Scientist: Which surface of bacterial methylmalonyl-CoA epimerase does this 93-residue minibinder cover?

The target sequence: MADRTIRVLIAKPGLDGHDRGALVIAQALRDHGMEVIYTGLRQSAEQIVQAAIQEDVDVIGLSSLSGAHRSLFPKIVEVLAKNEAEDIPVIGGGVIPYEDIPFLEEKGVNKIFTPGTPTEEIAKYIQRLIHPQAETSLNPPEKIAHIGIAVSNIEHALPFYTNTLGLRLTGVEEVQTEGVKVAFLKIGETQLELLEPINEDSPIAKFINKRGEGFHHMALEVQDIKERLQQYKDQGISLLNEEPKQGAHNSQVAFLHPKAANGVLMELCQHEKEGE

The starting binder: GEEERKAFYKSLKKGILKQAKENEEFESFFKYLSQEVEQAYNNYADKYLRKLGEQFASILKRGVTEDVLEDVELWLMQNPVYDDDDLAMYPPR

Co-folded model of the target and the binder:
């Protein structure tokens, strides 16, 4: 079963006259070991469904440039149901406005990919959809380990946090490898980190120059960082670190690419269980 | 600075949405492009935002045709939102 070749039908319904994007996807899926049947341009919903049944495909992939997706993607799902073939999942892609994605998913389309989605992510999604693997259940992150706040000057910023908010300053450290000076402010089981750049080359200096002072990143405490990163990579999640690296206080850290989290820089961190 | 960035964004988005209204056949394309511009602006992907502006200018220069829009679609498929300069504001990898 796990060794069975995945068969994908790729189609462009409607009136689109060009298929170079669809062919790029088809080649990427073939590079990942799938058999791809491409039905060509301007196929009706009925033609696409009949081809999918006749070719015994595992999944239908639909591409749209010129806006047929709102009518034709749902029609294809409907025709599949009429032919007792609703077990064939439908995925879609192309130039689809973000506001249309919830509508299409409500109509039974399994997933919509935009042009910016890496082809490897699409291939990995199909692989997991058709060959679901037993995966070790990951525990949720235990807590927010810290929230990093970029500031131009810690001494100037501190009175708001210590005097106005009443938070306890637990330390100030320079972290040369990160190019920052950090003030640690305890709040419950988590902390705020005020991040001041050591110099103009610091990532924090670049952040402030581009975005101003403010929220920089959120760190989540996990217990399984190596396995978690491998599973995220297998799911096609964009990572800045594919392997953990050494962090502060005997920790291992890794960062997700901000595109994975709505533009937020997410850090995973794992500390030794001794709590030191 | 920030006012120039905001003015560029507003002008670009307005121009794209005008094309969405004027070219009903390709409305979805221009809606998508305007949403990419908005996300790039909101997430400070400034190089990507300017490249989106160049793609839109190319459409206006070459004409709103399926061939030209397919070229832009392929560009979107091949170009990352964040490049090394955009990511330089995060910890070293």
């Amino acid at each position: 079963m796990a060794d069975r070749t995945i068969r994908v039908l790729i189609a462009k319904p409607g009136l689109d006259g060009h298929d170079r994007g669809a062919l790029v996807i088809a080649q990427a899926l073939r590079d990942h070991g799938m058999e791809v049947i491409y039905t060509g341009l301007r196929q009706s919903a009925e033609q696409i469904v009949q081809a999918a049944i006749q070719e015994d495909v595992d999944v239908i992939g639909l591409s749209s440039l010129s806006g047929a997706h709102r009518s034709l993607f749902p029609k294809i799902v409907e025709v599949l149901a009429k032919n007792e073939a609703e077990d064939i999942p439908v995925i879609g892609g192309g130039v689809i406005p973000y506001e249309d994605i919830p509508f299409l998913e409500e109509k039974g389309v399994n997933k919509i990919f935009t042009p910016g989605t890496p082809t490897e992510e699409i291939a990995k999604y199909i692989q997991r959809l058709i060959h679901p693997q037993a995966e070790t259940s990951l525990n949720p992150p235990e807590k927010i380990a810290h929230i990093g706040i970029a500031v131009s000057n810690i001494e100037h910023a501190l009175p708001f946090y210590t005097n106005t908010l009443g938070l306890r300053l637990t330390g100030v450290e320079e972290v040369q490898t990160e190019g920052v000076k950090v003030a640690f402010l305890k709040i419950g089981e988590t902390q705020l980190e005020l991040l001041e750049p050591i110099n103009e080359d610091s990532p924090i200096a670049k952040f402030i120059n581009k975005r101003g002072e403010g929220f920089h990143h959120m760190a989540l405490e996990v217990q399984d960082i190596k396995e978690r990163l491998q599973q995220y990579k297998d799911q096609g999640i964009s990572l800045l670190n594919e392997e953990p690296k050494q962090g502060a206080h005997n920790s291992q850290v890794a960062f997700l690419h901000p595109k994975a989290a709505n533009g937020v820089l997410m850090e995973l961190c794992q500390h030794e269980k001794e709590g030191e | 600075g920030e006012e120039e960035r905001k003015a560029f964004y507003k002008s670009l988005k307005k121009g794209i949405l005008k094309q969405a209204k004027e070219n009903e056949e390709f409305e979805s394309f221009f809606k998508y492009l305007s949403q990419e511009v908005e996300q790039a602006y909101n997430n400070y992907a400034d190089k990507y935002l300017r490249k989106l502006g160049e793609q839109f200018a190319s459409i206006l220069k070459r004409g709103v045709t399926e061939d030209v829009l397919e070229d832009v679609e392929l560009w979107l498929m091949q170009n990352p939102v964040y490049d090394d300069d955009d990511l330089a504001m995060y910890p070293p990898r």

Colleague: Two binder helices cover the target's His18 to Ile25 stretch, Leu65, Val95 to Glu99, and Pro115. The binder's tail reaches around target Lys210 and His257. All structures and effects here come from comparing computed models, not from measurements.

Scientist: Each trial builds on the best design so far, the parent sequence. What's the binding verdict on Y44W/E70H/M77I?

Colleague: Unfavorable: weaker predicted binding. Binder Trp44 keeps the tyrosine's contacts, but His70 loses the salt bridge to target Arg20, and Ile77 loses target Val24 and Ile25. Either loss could matter.

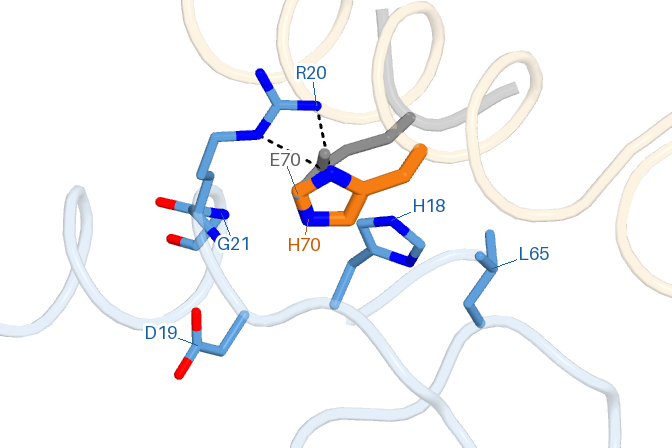
E70H near target His18, Asp19 and Arg20, with the old side chain gray, the new one orange and target residues blue. Only one of the repeated predictions is pictured each time, with dashes for its possible hydrogen bonds; only those that persist from model to model count as bonds in the text.

Scientist: How's binding affected by M77I alone?

Colleague: Negatively, in the prediction. Binder Met77 rests against target Gly21, Val24, Ile25 and Pro115. Isoleucine keeps only Gly21 and Pro115, probably because its shorter, branched chain cannot reach as far.

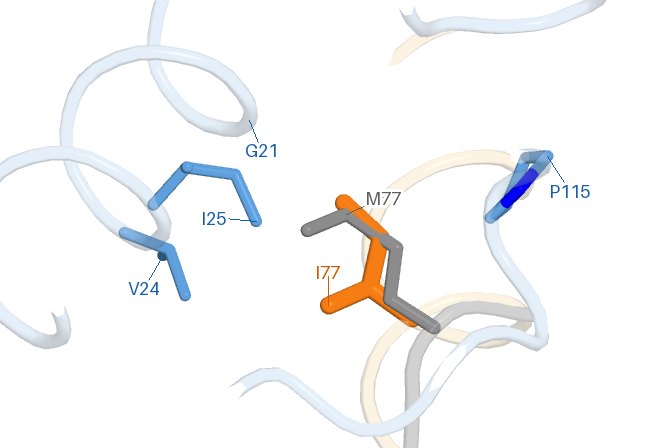
M77I beside target Gly21, Val24, Ile25 and Pro115.

Scientist: Is F29M worth synthesizing if my goal is tighter binding?

Colleague: Probably not; predicted binding looks unchanged. Binder Phe29 touches target Leu65 and Val95, while methionine keeps only Val95, apparently an adequate hydrophobic contact.

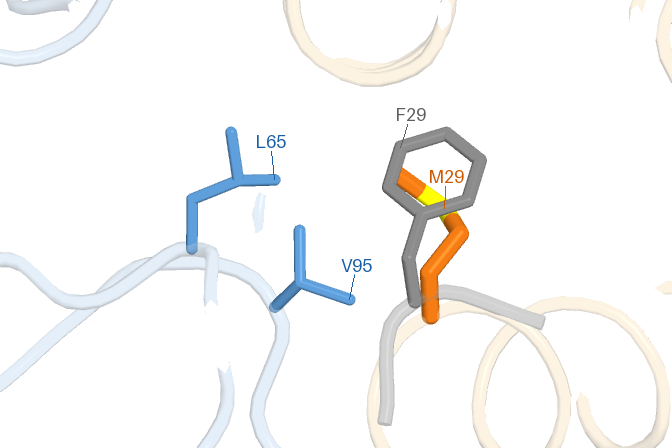
F29M beside target Leu65 and Val95.

Scientist: What's the verdict on E70Q?

Colleague: Unfavorable: weaker modelled binding. Glutamine still hydrogen-bonds to the target backbone and Arg20, but cannot form glutamate's salt bridge. The two are similar in size, which suggests the charge matters.

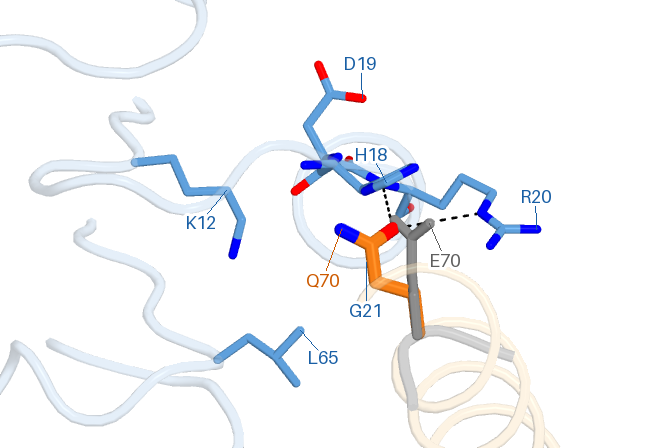
E70Q near target His18, Asp19 and Arg20.

Scientist: How's binding affected by E66W?

Colleague: Positively, as computed. Binder Glu66 sits near the similarly charged target Asp16. Tryptophan gives up a hydrogen bond to the target's Gly17 backbone, keeps His18 and adds Leu65 and Ser66. Less repulsion and broader packing may both help. E66W joins the parent sequence.

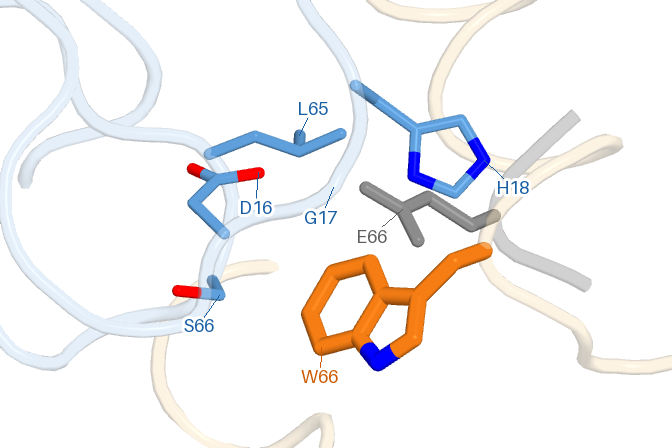
E66W among target Asp16, His18, Leu65 and Ser66.

Scientist: Is A45N/K61E/W66E worth synthesizing?

Colleague: No, it's predicted to bind worse. Binder positions 45 and 61 have no lasting target contact before or after, while Glu66 returns beside target Asp16. Given the previous trial, that reversal is the likely cause.

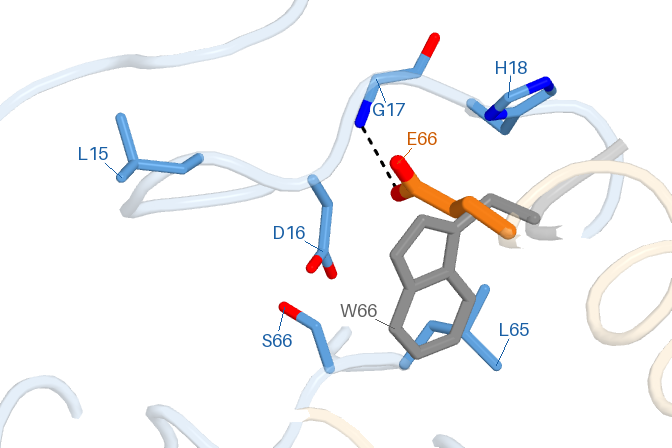
W66E among target Asp16, Gly17, His18 and Leu65.

Scientist: What's the binding verdict on L87V?

Colleague: Indifferent: no real change predicted. In the binder's last helix, Leu87 leans on target His257, whereas the smaller valine only grazes target Leu240. That packing seems dispensable.

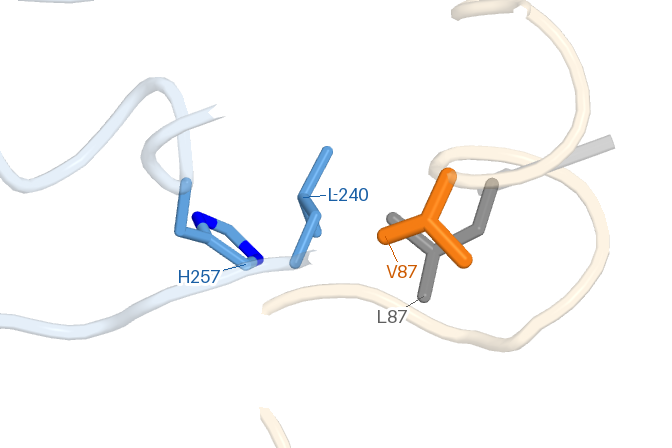
L87V near target Leu240 and His257.

Scientist: How's binding affected by D46E?

Colleague: It isn't, really, in the model. Binder Asp46 only brushes target Lys210 and glutamate finds no stable partner, so there seems little to lose.

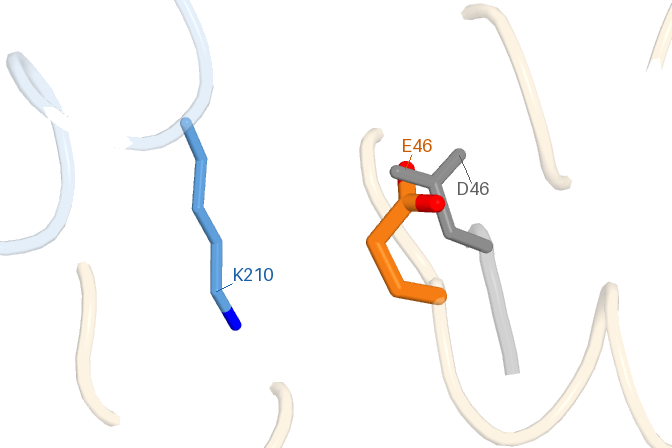
D46E near target Lys210.

Scientist: Is Y32W/Q35M/L74R worth making for tighter binding?

Colleague: No, it's predicted to bind far worse. In the parent sequence, Tyr32 nestles against target Val95 through Tyr98, Thr114 and Pro115. Binder Gln35 hydrogen-bonds to target Tyr98's backbone, and binder Leu74 touches target Arg20. The variant cannot be placed reliably, so crowding by tryptophan or repulsion between arginines is only a guess.

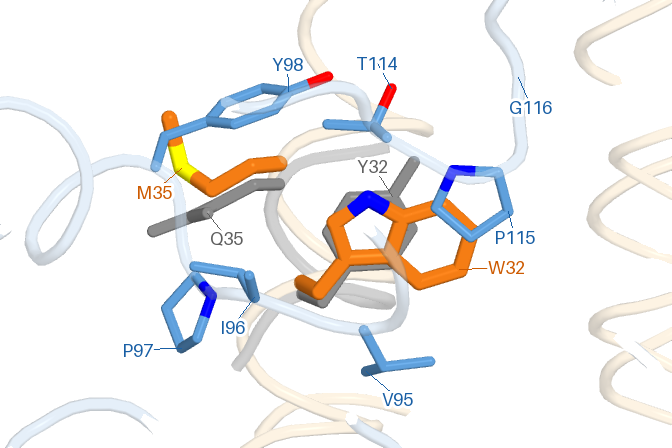
Y32W/Q35M near target Val95, Pro97, Tyr98 and Pro115.

Scientist: What's the verdict on E73R/L87M/P92V?

Colleague: Unfavorable: much weaker predicted binding. Binder Arg73 still meets target Leu65 and Val95 and hydrogen-bonds to Ser63, but brings positive charge near target Lys12. Binder Met87 adds packing, while Val92 loses the backbone hydrogen bond to target Lys245. Repulsion is plausible, though no substitution is isolated.

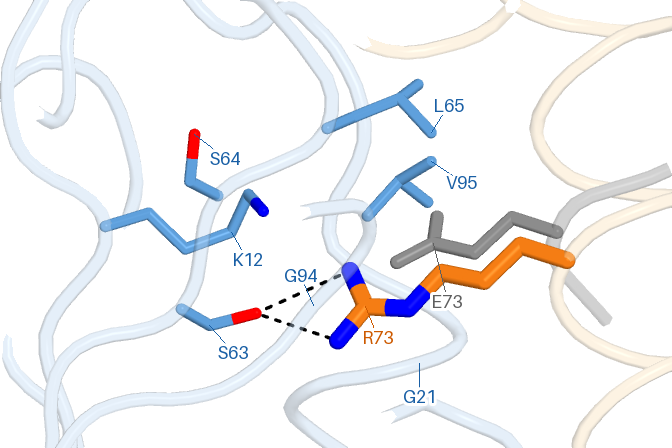
E73R near target Lys12, Ser63, Leu65 and Val95.

Scientist: How's binding affected by K31S/Y44R/A88K?

Colleague: Hardly at all, as modelled. Binder Ser31 loses the salt bridge to target Glu99. Binder Arg44 shifts a backbone hydrogen bond from target Lys210 to the like-charged Arg211, and position 88 stays peripheral. A new salt bridge between binder Glu27 and target Arg70 may compensate.

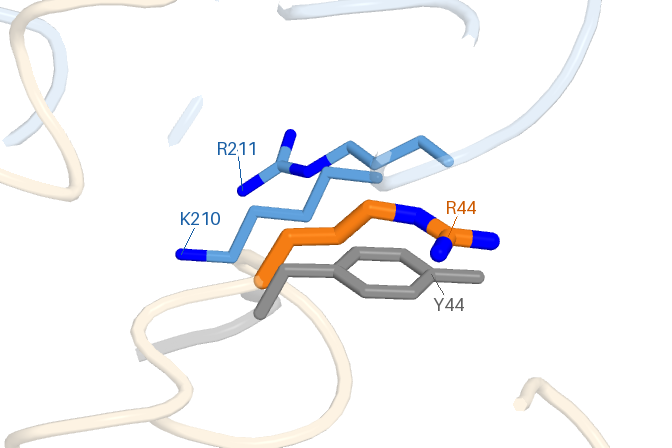
Y44R beside target Lys210 and Arg211.

Scientist: Is K31R/Q35G/Q39N worth synthesizing?

Colleague: Yes, likely worth it: predicted binding improves. Binder Lys31 pairs with target Glu99, whereas arginine's broader charged group bridges both Glu99 and Asp100. Binder Gly35 and Asn39 give up hydrogen bonds to target Tyr98. The extra salt bridge may outweigh that, but the credit cannot be divided. All three join E66W in the parent sequence.

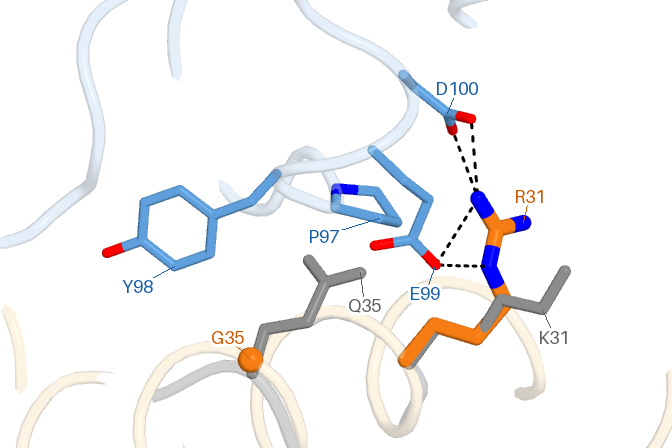
K31R/Q35G beside target Pro97, Tyr98, Glu99 and Asp100.

Scientist: What's the binding verdict on V81E?

Colleague: Indifferent: no real change expected. Neither side chain at this binder loop position consistently reaches the target.

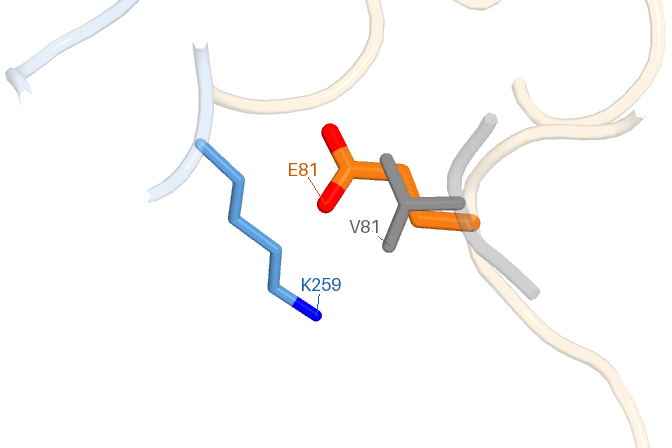
V81E shown with target Lys259.

Scientist: How's binding affected by E70T/A88L/Y90S?

Colleague: Negatively, by prediction. Binder Thr70 loses the salt bridge to target Arg20 and the hydrogen bonds to the nearby backbone. Binder Ser90 abandons target Arg211, Pro258 and Leu265. Binder Leu88 gains hydrophobic contact with target Phe207 and Leu265, apparently too little to compensate.

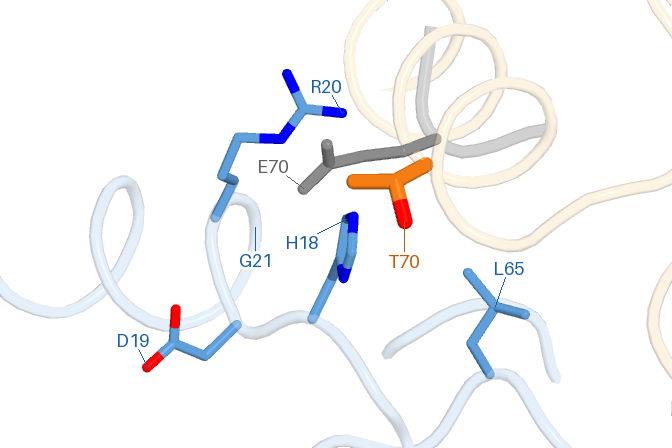
E70T near target His18, Asp19, Arg20 and Leu65.

Scientist: Is S28P/E36I/N39E worth making?

Colleague: No, it's expected to bind worse. Binder Ile36 loses a hydrogen bond to target Tyr98, while binder Glu39 gains one. Binder Pro28 keeps target Pro97 and adds Gly67. These contacts don't explain the decline, though proline may strain the binder's helix.

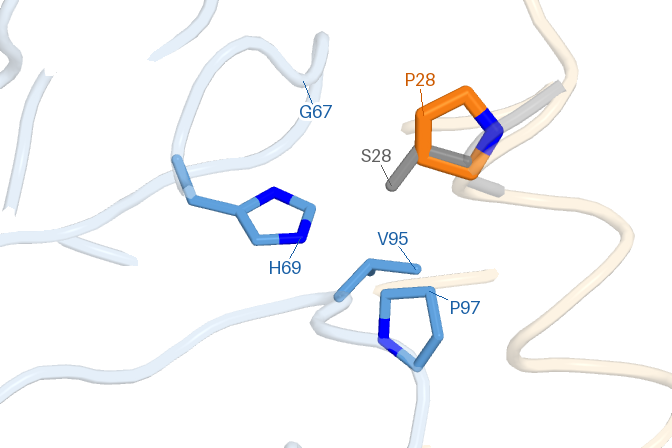
S28P near target Gly67 and Pro97.

Scientist: What's the verdict on F29I/L76G/D86E?

Colleague: Unfavorable: far weaker computed binding. Binder Ile29 loses target Leu65, binder Gly76 retains little of leucine's contact with target Pro115, and binder Glu86 loses the salt bridge to target Lys210. Glycine may also loosen its helix, but the separate effects are unknown.

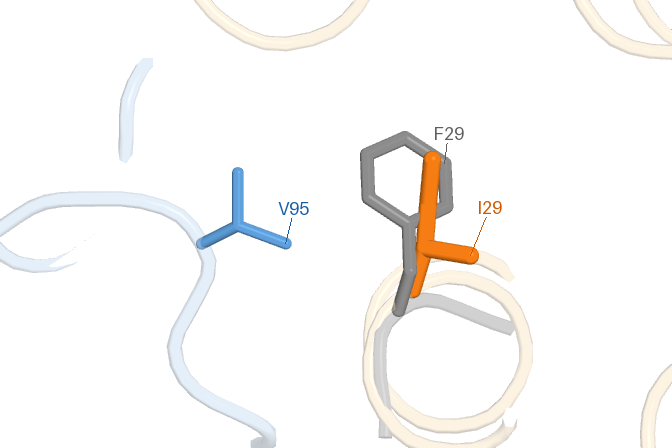
F29I beside target Val95, with the old binder superimposed on the new pose.

Scientist: How's binding affected by P92K?

Colleague: It isn't, really, in the prediction. The hydrogen bond to target Lys245 uses the binder's backbone and survives, which probably explains the tolerance.

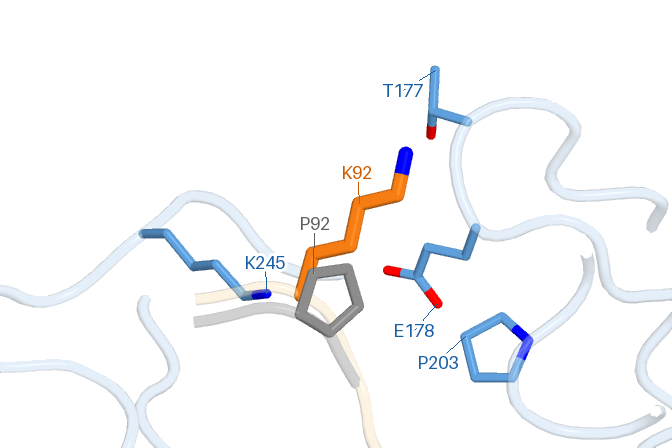
P92K near target Glu178 and Lys245.

Scientist: Which design comes out best overall?

Colleague: The one carrying K31R/Q35G/Q39N/E66W, which is predicted to bind better than the start.

Its sequence: GEEERKAFYKSLKKGILKQAKENEEFESFFRYLSGEVENAYNNYADKYLRKLGEQFASILKRGVTWDVLEDVELWLMQNPVYDDDDLAMYPPR

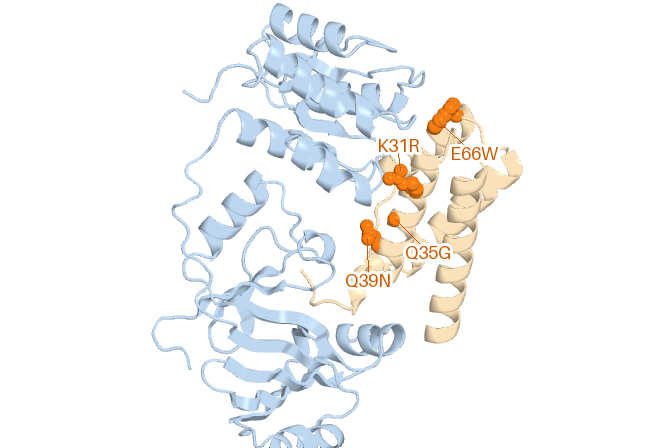
The final complex, with the target pale blue, the binder pale orange and side chains that differ from the start as orange spheres.

Scientist: So what does this target want from a binder?

Colleague: The predictions favor three features on one binder helix, each supported by a single substitution. Position 66 prefers tryptophan against target His18, Leu65 and Ser66 to an acid beside Asp16. Position 70 prefers glutamate, pairing with target Arg20. Position 77 prefers methionine, long enough to reach target Val24 and Ile25.

With less certainty, because the evidence comes from combined substitutions, they favor binder Arg31 facing target Glu99 and Asp100. They likewise support keeping binder Tyr32, Leu74, Leu76 and Tyr90 for packing, and the acids Glu73 and Asp86. Binder positions 46, 81, 87 and 92 tolerate the single substitutions tried.

The predictions argue against neutralizing position 70 or putting a shorter, branched residue at 77. More tentatively, they discourage positive charge near target Lys12 or Arg20, proline at binder position 28 and glycine at 76.